# A nanobody against Death on curing protein

The target is a Death on curing protein from Clostridiaceae, a member of a family known for the toxins of bacterial toxin–antitoxin systems.

Target sequence: MKMISLEVLMYIHNQTISKHGGKEGVNNMSLIESALETPFLTFAGEDLNKTIEDKISALTYSLINNHGFRDGNKRVGTIVMGVLCKMNKINLKFSQAELIEFGLNVANGSFSKDDIKQWILSHSI

The site lies toward its C-terminus, where helices and adjoining loops present a mixture of acidic, polar and hydrophobic side chains. The binder is a nanobody of 115 residues with three binding loops, CDR1, CDR2 and CDR3.

Starting sequence: QLQLVESGGGLVQAGGSMRLSCAASRNIIRLYVGWHRQAPGKQRELVAKIIIKATSYADSVKGRFTISRDNTKNTVYLQMNSLKVEDTAVYYCAAGRSGDDWDYWGQGTQVTVSS

Predicted starting complex, target first:
């Protein structure tokens, strides 16, 4: 799986705040680093997140819900989800309104990691 | 090639309840499904939609209508409570890969709310 670096993630966050507003900064860098590690967690030598879609879903969930940034966690998580899909040859089609609804459903607890995966599959072309 | 068939419409007194069903000819788990309605002389409006487990509603029906799905039956429901004369319309089930662009439509079912 092709993955973004911490540096790219920080860039995405900075651009998001610059463009859309909100408070700059990081609440807890360890939570951001943990989110980037989550897709690759193993148990008994086996991946906990087996498919590319499972890995993207785990990262998206963690970025939105770990609250590692002071502001913009939902928007960062949804942008990263789209970037990783494109990097891994998963072609999504959605409106901006659909993406905003998606981020809200993840953040308010309506969508689990599996629901994120189903959302990705639902919007794959 | 997806076919949608609505059922459950009819005549009901104001304050009453009614449940609409939308049966799909195949698995719709990955589709947006929406209930739309069109009153005489008015534009068709979306009243409720569901994607996976997430639901949304028009302000005019919030708290009174509930959309739900049974994936084992490929069926989506609209439970309509506290019905008003203003809810009188033809109700259409629609499905698509987008919540803003509906590719498949049912024939519609008439709901008439009398005072």
């Amino acid at each position: 799986m092709k993955m973004i670096s911490l540096e790219v993630l920080m860039y995405i966050h900075n651009q998001t705040i610059s463009k859309h507003g909100g408070k700059e900064g990081v609440n807890n860098m360890s939570l951001i680093e943990s989110a980037l590690e989550t897709p690759f967690l193993t148990f008994a030598g086996e991946d906990l997140n087996k498919t590319i879609e499972d890995k993207i879903s785990a990262l998206t969930y963690s970025l939105i819900n770990n609250h590692g940034f002071r502001d913009g966690n939902k928007r960062v998580g949804t942008i990263v989800m789209g970037v990783l899909c494109k990097m891994n040859k998963i072609n999504l089609k959605f409106s901006q309104a659909e993406l905003i609804e998606f981020g809200l459903n993840v953040a308010n607890g309506s969508f689990s990691k599996d629901d994120i995966k189903q959302w990705i599959l639902s919007h794959s072309i | 090639q997806l076919q949608l068939v609505e059922s459950g419409g009819g005549l009901v007194q104001a304050g009453g309840s009614m449940r609409l069903s939308c049966a799909a000819s195949r698995n719709i788990i990955r589709l947006y499904v929406g209930w739309h309605r069109q009153a005489p002389g008015k534009q068709r409006e979306l009243v409720a939609k569901i994607i996976i487990k997430a639901t949304s509603y028009a302000d005019s029906v919030k708290g009174r209508f509930t959309i739900s799905r049974d994936n084992t039956k490929n069926t989506v429901y609209l439970q309509m409570n506290s019905l008003k004369v203003e809810d009188t319309a033809v109700y259409y089930c629609a499905a698509g890969r987008s919540g803003d662009d509906w590719d498949y439509w049912g024939q519609g079912t008439q709901v008439t709310v009398s005072s």

Residues are numbered sequentially along each chain, without an antibody numbering scheme. Each variant makes one mutation in the incumbent, the best design so far, and replaces it only by ranking higher. All structures and outcomes here come from computation, and none from measurement.

## The loops and the edges of the site

As for D100→E, in CDR3, the variant is predicted to bind the target more tightly than the starting design. The start has no reliably modelled pose, so the contacts of the aspartate are unknown. The glutamate, one methylene longer, forms a hydrogen bond with target S95, although it also lies near the like charge of target E98. Its extra reach may allow a bond that outweighs the repulsion. This variant becomes the incumbent.

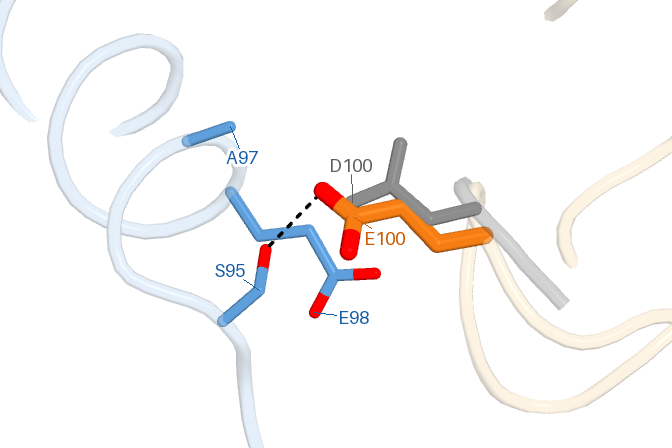
D100→E beside target S95, A97 and E98, with the old side chain in gray, the new one in orange and target residues in blue. The close-ups each come from a single predicted structure, whose polar contacts are dashed; the text counts only contacts that most of the models share.

With R30→L, in CDR1, the binder likely ranks alongside the incumbent. The arginine hydrogen-bonds to target Q118 and rests against target L121 and S122, while its backbone bonds to that same serine. Leucine keeps the backbone bond and the packing at target S122 but gives up the rest. A backbone bond can survive a change of side chain, which may be why this exchange costs so little. The incumbent keeps R30.

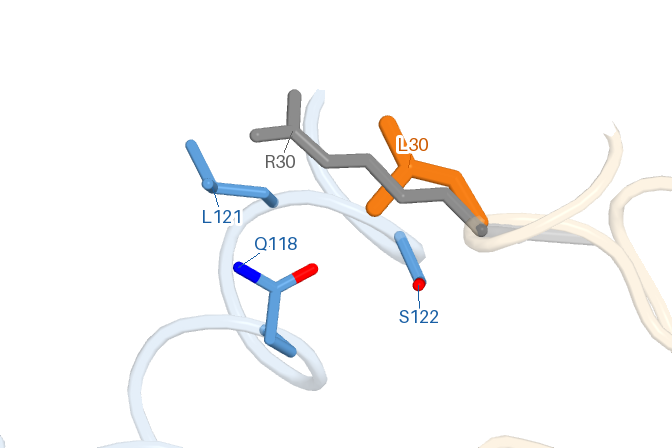
R30→L with target Q118, L121 and S122.

Once I51→Q is made in CDR2, binding is expected to decrease relative to the incumbent. The isoleucine only grazes target F111 and S122, yet the glutamine variant cannot be placed on the target with confidence. Such light contacts hardly explain the loss. One possibility is that a hydrophobic side chain here helps to hold the loop in shape, a job that a polar amide does less well. I51 stays.

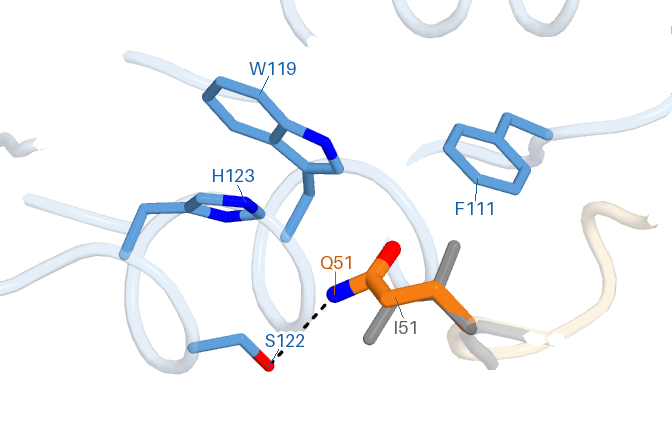
I51→Q with target F111, W119, S122 and H123.

In the case of R97→K, in CDR3, predicted binding is about the same as the incumbent's. Arginine donates hydrogen bonds to the target backbone at S122 and S124, at the very end of the chain. Lysine keeps the positive charge and the bond to target S124. The broader bonding of the guanidinium group therefore seems to add little here, but a tie is not carried forward, and R97 remains.

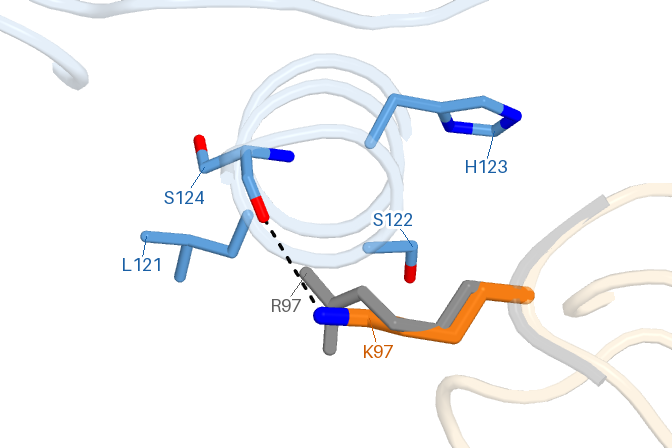
R97→K with target L121, S122, H123 and S124.

## CDR2 and the helical surface

With I52→N, the binder likely ranks far below the incumbent. The isoleucine lies against target F111, D115, Q118 and W119, a patch whose aromatic rings suit a branched hydrocarbon. Asparagine is not much smaller, but it is polar, and the variant has no dependable pose. Burying an amide means stripping away its water, and this patch probably offers too little in return. I52 is retained.

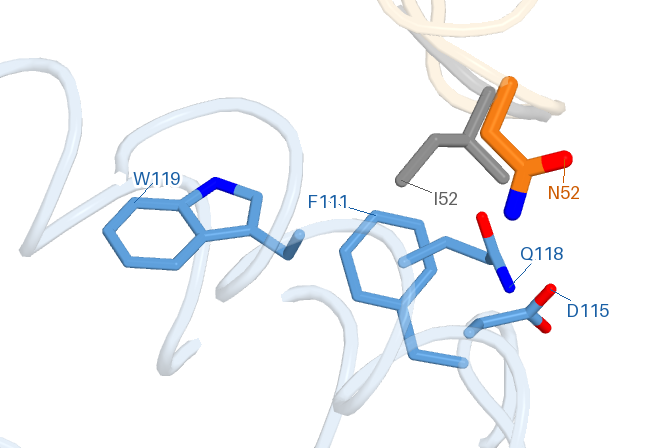
I52→N, laid onto the earlier design's pose, with target F111, D115, Q118 and W119.

Once K53→A is made at the next position, binding is expected to fall sharply relative to the incumbent. The lysine forms a salt bridge with target D115. Alanine has neither the charge nor the length to do so, and the model no longer settles on a convincing complex. The natural inference is that this ion pair helps to locate CDR2 on the target. K53 stays.

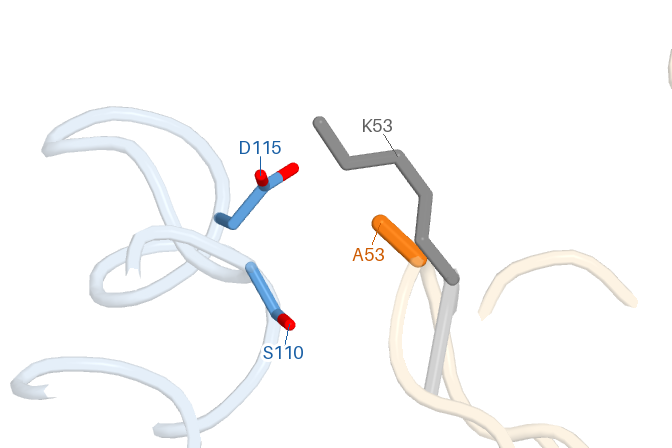
K53→A with target S110 and D115.

As for K49→R, also in CDR2, the variant is predicted to bind more tightly than the incumbent. Both side chains form a salt bridge with target E101, so the visible differences lie elsewhere. Binder K53 now leans on target F111, and binder A54 on target E101. Meanwhile CDR3 loses the hydrogen bonds from S98 to target E98 and from E100 to target S95.

The gain may come from a small reseating that brings CDR2 closer to the surface. Even a conservative mutation can change contacts well beyond its own position. The new incumbent carries R49 together with E100.

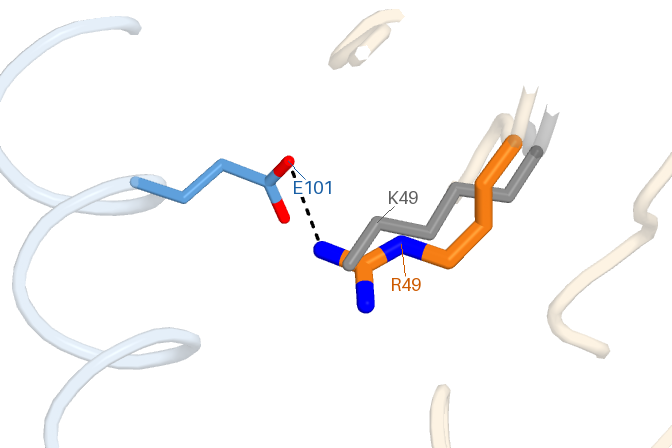
K49→R with target E101.

## CDR1 and CDR3 on the flanks

With R30→K, in CDR1, the binder likely ranks far below this incumbent. The arginine hydrogen-bonds to target Q118 and lies along target L121 and S122, whereas the lysine variant yields no trustworthy pose. Keeping the positive charge is evidently not enough. Lost contacts do not fully explain the result, since leucine is tolerated without the bond to target Q118, although that comparison involves an earlier incumbent. R30 is kept.

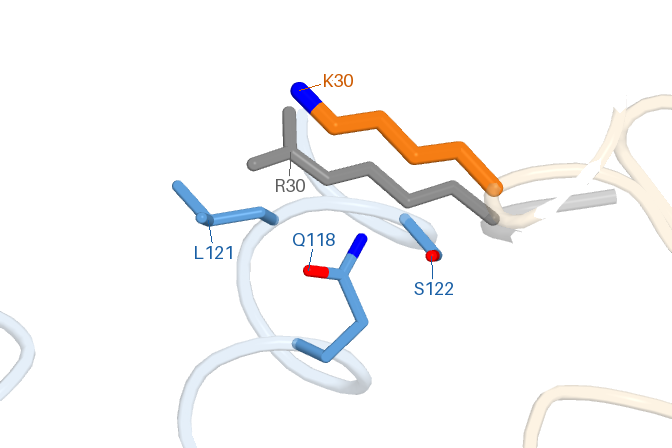
R30→K with target Q118, L121 and S122.

Once S98→R is introduced in CDR3, binding is expected to stay level with the incumbent. The serine makes only glancing contact with target E98. Arginine forms a salt bridge with that glutamate and packs against it and against target K93 and F94, but it also brings its positive charge near that of target K93. Repulsion and the cost of ordering a long side chain may cancel the benefit of the added contacts. S98 remains.

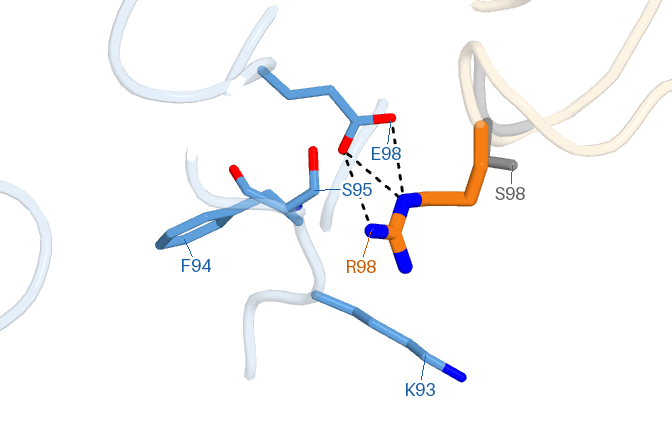
S98→R with target K93, F94, S95 and E98.

## Around target E98, E101 and F111

In the case of A54→D, in CDR2, the variant is predicted to bind far more loosely than the incumbent. The alanine's methyl group sits against target E101 and F111. With aspartate there, no reliable pose emerges. In the incumbent's arrangement, the mutation would put a larger, negative group beside a carboxylate and an aromatic ring, so crowding and charge could both contribute. A54 stays.

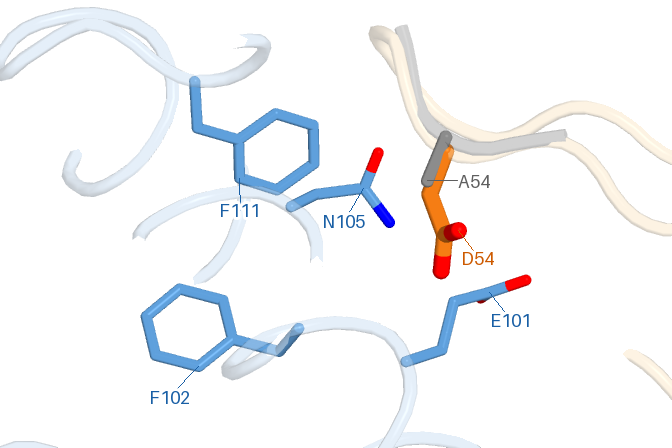
A54→D, laid onto the earlier design's pose, with target E101, F102, N105 and F111.

With G99→E, in CDR3, the binder likely ranks far below the incumbent. The glycine hydrogen-bonds through its backbone to target E98, so the main chain passes close to a negative charge. The glutamate variant cannot be confidently positioned. Adding a carboxylate at this point plausibly repels the very residue that the backbone needs to approach. The mutation is dropped.

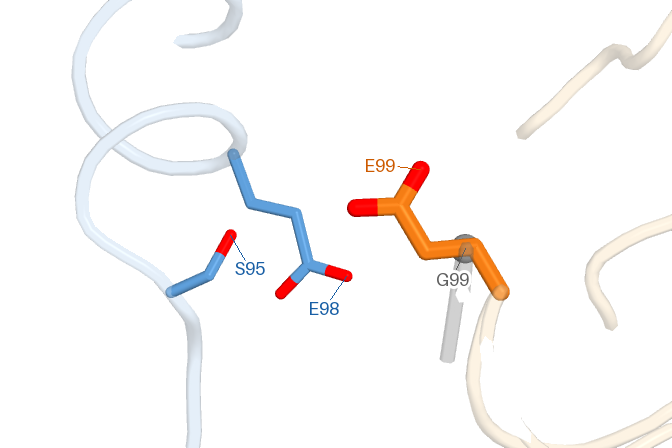
G99→E with target S95 and E98.

Once K53→F is made in CDR2, binding is expected to decrease greatly relative to the incumbent. Here the lysine packs against target F111 and D115 and also makes its salt bridge to the aspartate. Phenylalanine could in principle pack against an aromatic neighbour, but it cannot supply the charge, and the variant's placement is uncertain. Taken with the alanine result, this suggests that bulk alone does not replace a flexible chain with a positive tip. K53 is retained.

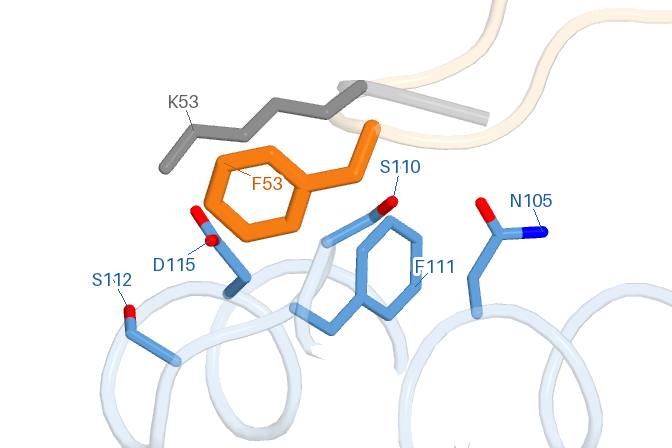
K53→F, laid onto the earlier design's pose, with target N105, S110, F111, S112 and D115.

As for G99→D, predicted binding is far weaker than the incumbent's. The contact at stake is again the backbone hydrogen bond to target E98, and again the model finds no secure arrangement. Shortening the acidic side chain brings no rescue. The charge shared by aspartate and glutamate is a likely cause, although these variants alone cannot separate it from an effect on loop shape. The incumbent is unchanged.

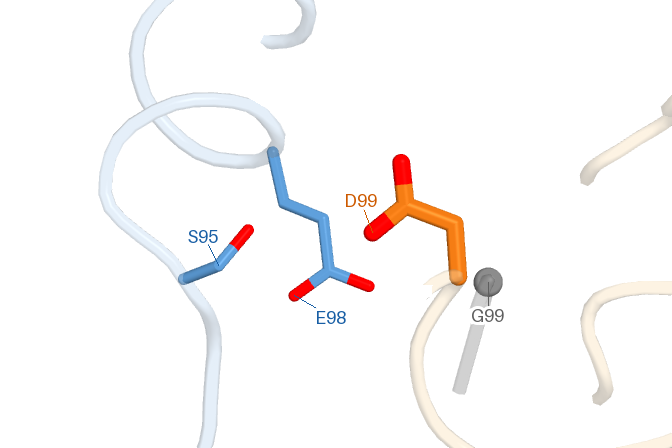
G99→D with target S95 and E98.

With A54→Y, the binder likely ranks far below the incumbent. Where alanine fits against target E101 and F111, tyrosine introduces a large ring, and the complex is no longer modelled with confidence. An acidic replacement and a neutral aromatic one both fare badly, so limited room is the simplest common explanation. An aromatic residue on the target does not guarantee space for another beside it. A54 is kept.

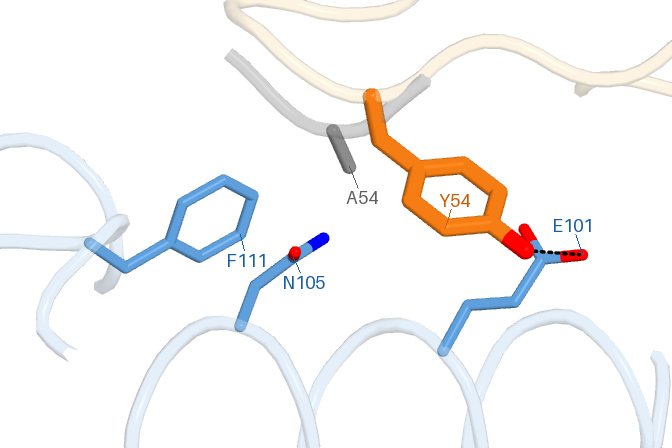
A54→Y with target E101, N105 and F111.

Once R49→H is made in CDR2, binding is expected to stay about level with the incumbent. The salt bridge to target E101 gives way to a hydrogen bond with the same residue. In CDR3, the bonds from binder S98 to target E98 and from binder E100 to target S95 return. A salt bridge thus appears dispensable at this position, perhaps because a polar link persists and CDR3 makes up the difference. R49 remains in the incumbent.

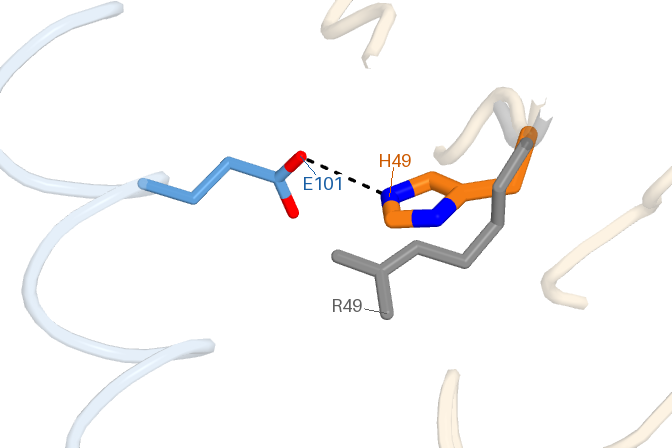
R49→H with target E101.

## From target W119 and H123 across to E98

In the case of I52→G, in CDR2, the variant is predicted to bind far more loosely than the incumbent. Glycine removes the whole side chain that rests on target F111, D115, Q118 and W119, and no credible pose remains. It also makes the backbone more flexible. Since asparagine fares similarly, the loss of hydrophobic packing is the explanation that best covers both mutations. I52 stays.

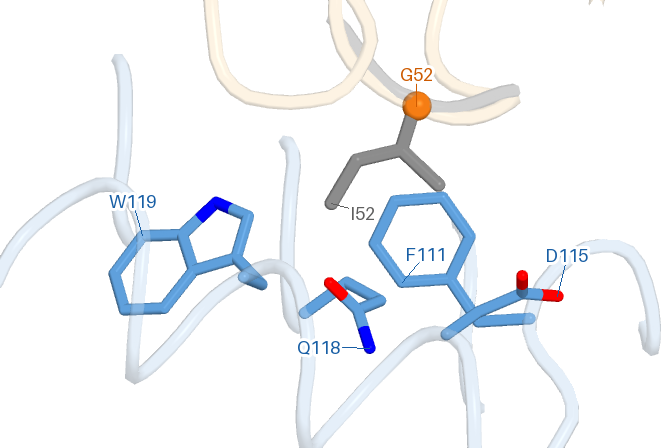
I52→G, laid onto the earlier design's pose, with target F111, D115, Q118 and W119.

With Y32→F, in CDR1, the binder likely ranks far below the incumbent. The tyrosine lies against target E98 and H123 and hydrogen-bonds to the histidine. Phenylalanine keeps the ring and lacks only the hydroxyl, yet the variant has no well-defined position on the target. So small a chemical change points to the hydroxyl, and probably its bond to target H123, as an important part of the interface. Y32 is retained.

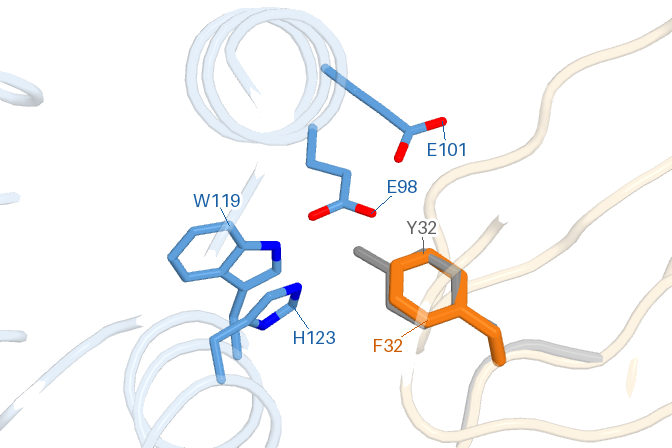
Y32→F, laid onto the earlier design's pose, with target E98, E101, W119 and H123.

Once G99→S is made in CDR3, binding is expected to increase relative to the incumbent. Serine preserves the backbone hydrogen bond to target E98, adds a side-chain hydrogen bond to it and packs against it. The position can therefore accept a side chain. A small, neutral donor seems to complement the target's carboxylate, where aspartate and glutamate would oppose it. This variant becomes the incumbent.

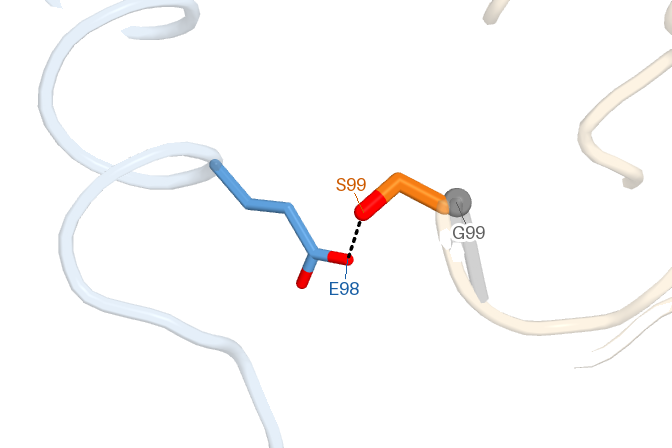
G99→S with target E98.

## The interface as a whole

The best design overall carries K49→R, G99→S and D100→E. It ranks far above the start in predicted binding, and its interface is modelled with moderate confidence.

Final sequence: QLQLVESGGGLVQAGGSMRLSCAASRNIIRLYVGWHRQAPGKQRELVARIIIKATSYADSVKGRFTISRDNTKNTVYLQMNSLKVEDTAVYYCAAGRSSEDWDYWGQGTQVTVSS

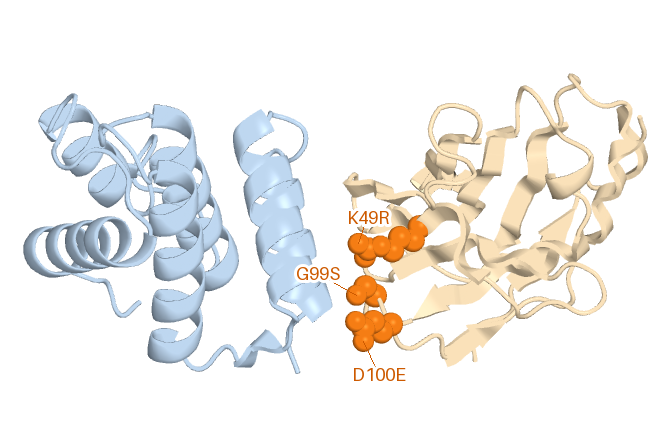
The whole final complex, with the target in pale blue, the binder in pale orange and the side chains that differ from the start as orange spheres.

The predictions favor a binder whose CDR2 fits closely around target F111. That means a hydrophobic isoleucine at position 52, a lysine at 53 to pair with target D115, and a small alanine at 54. At binder position 49 they favor arginine over lysine as the partner for target E101, with histidine doing about as well as arginine. Isoleucine is preferred to glutamine at 51, despite its scant contact with the target.

In CDR1, the predictions favor tyrosine at 32, with its hydroxyl available to target H123, and arginine at 30, where leucine is tolerated in an earlier background. In CDR3, they favor a small hydrogen-bond donor, serine, at 99 facing target E98. Glutamate is preferred to aspartate at 100 in the starting background, although its bond to target S95 does not persist in the final model. Binder positions 97 and 98 accept the replacements tried without benefit.

The changes to avoid, by these predictions, are acidic side chains at binder positions 54 and 99, bulk at 54, loss of hydrophobic packing at 52, loss of the positive charge at 53, removal of the hydroxyl at 32, and lysine at 30.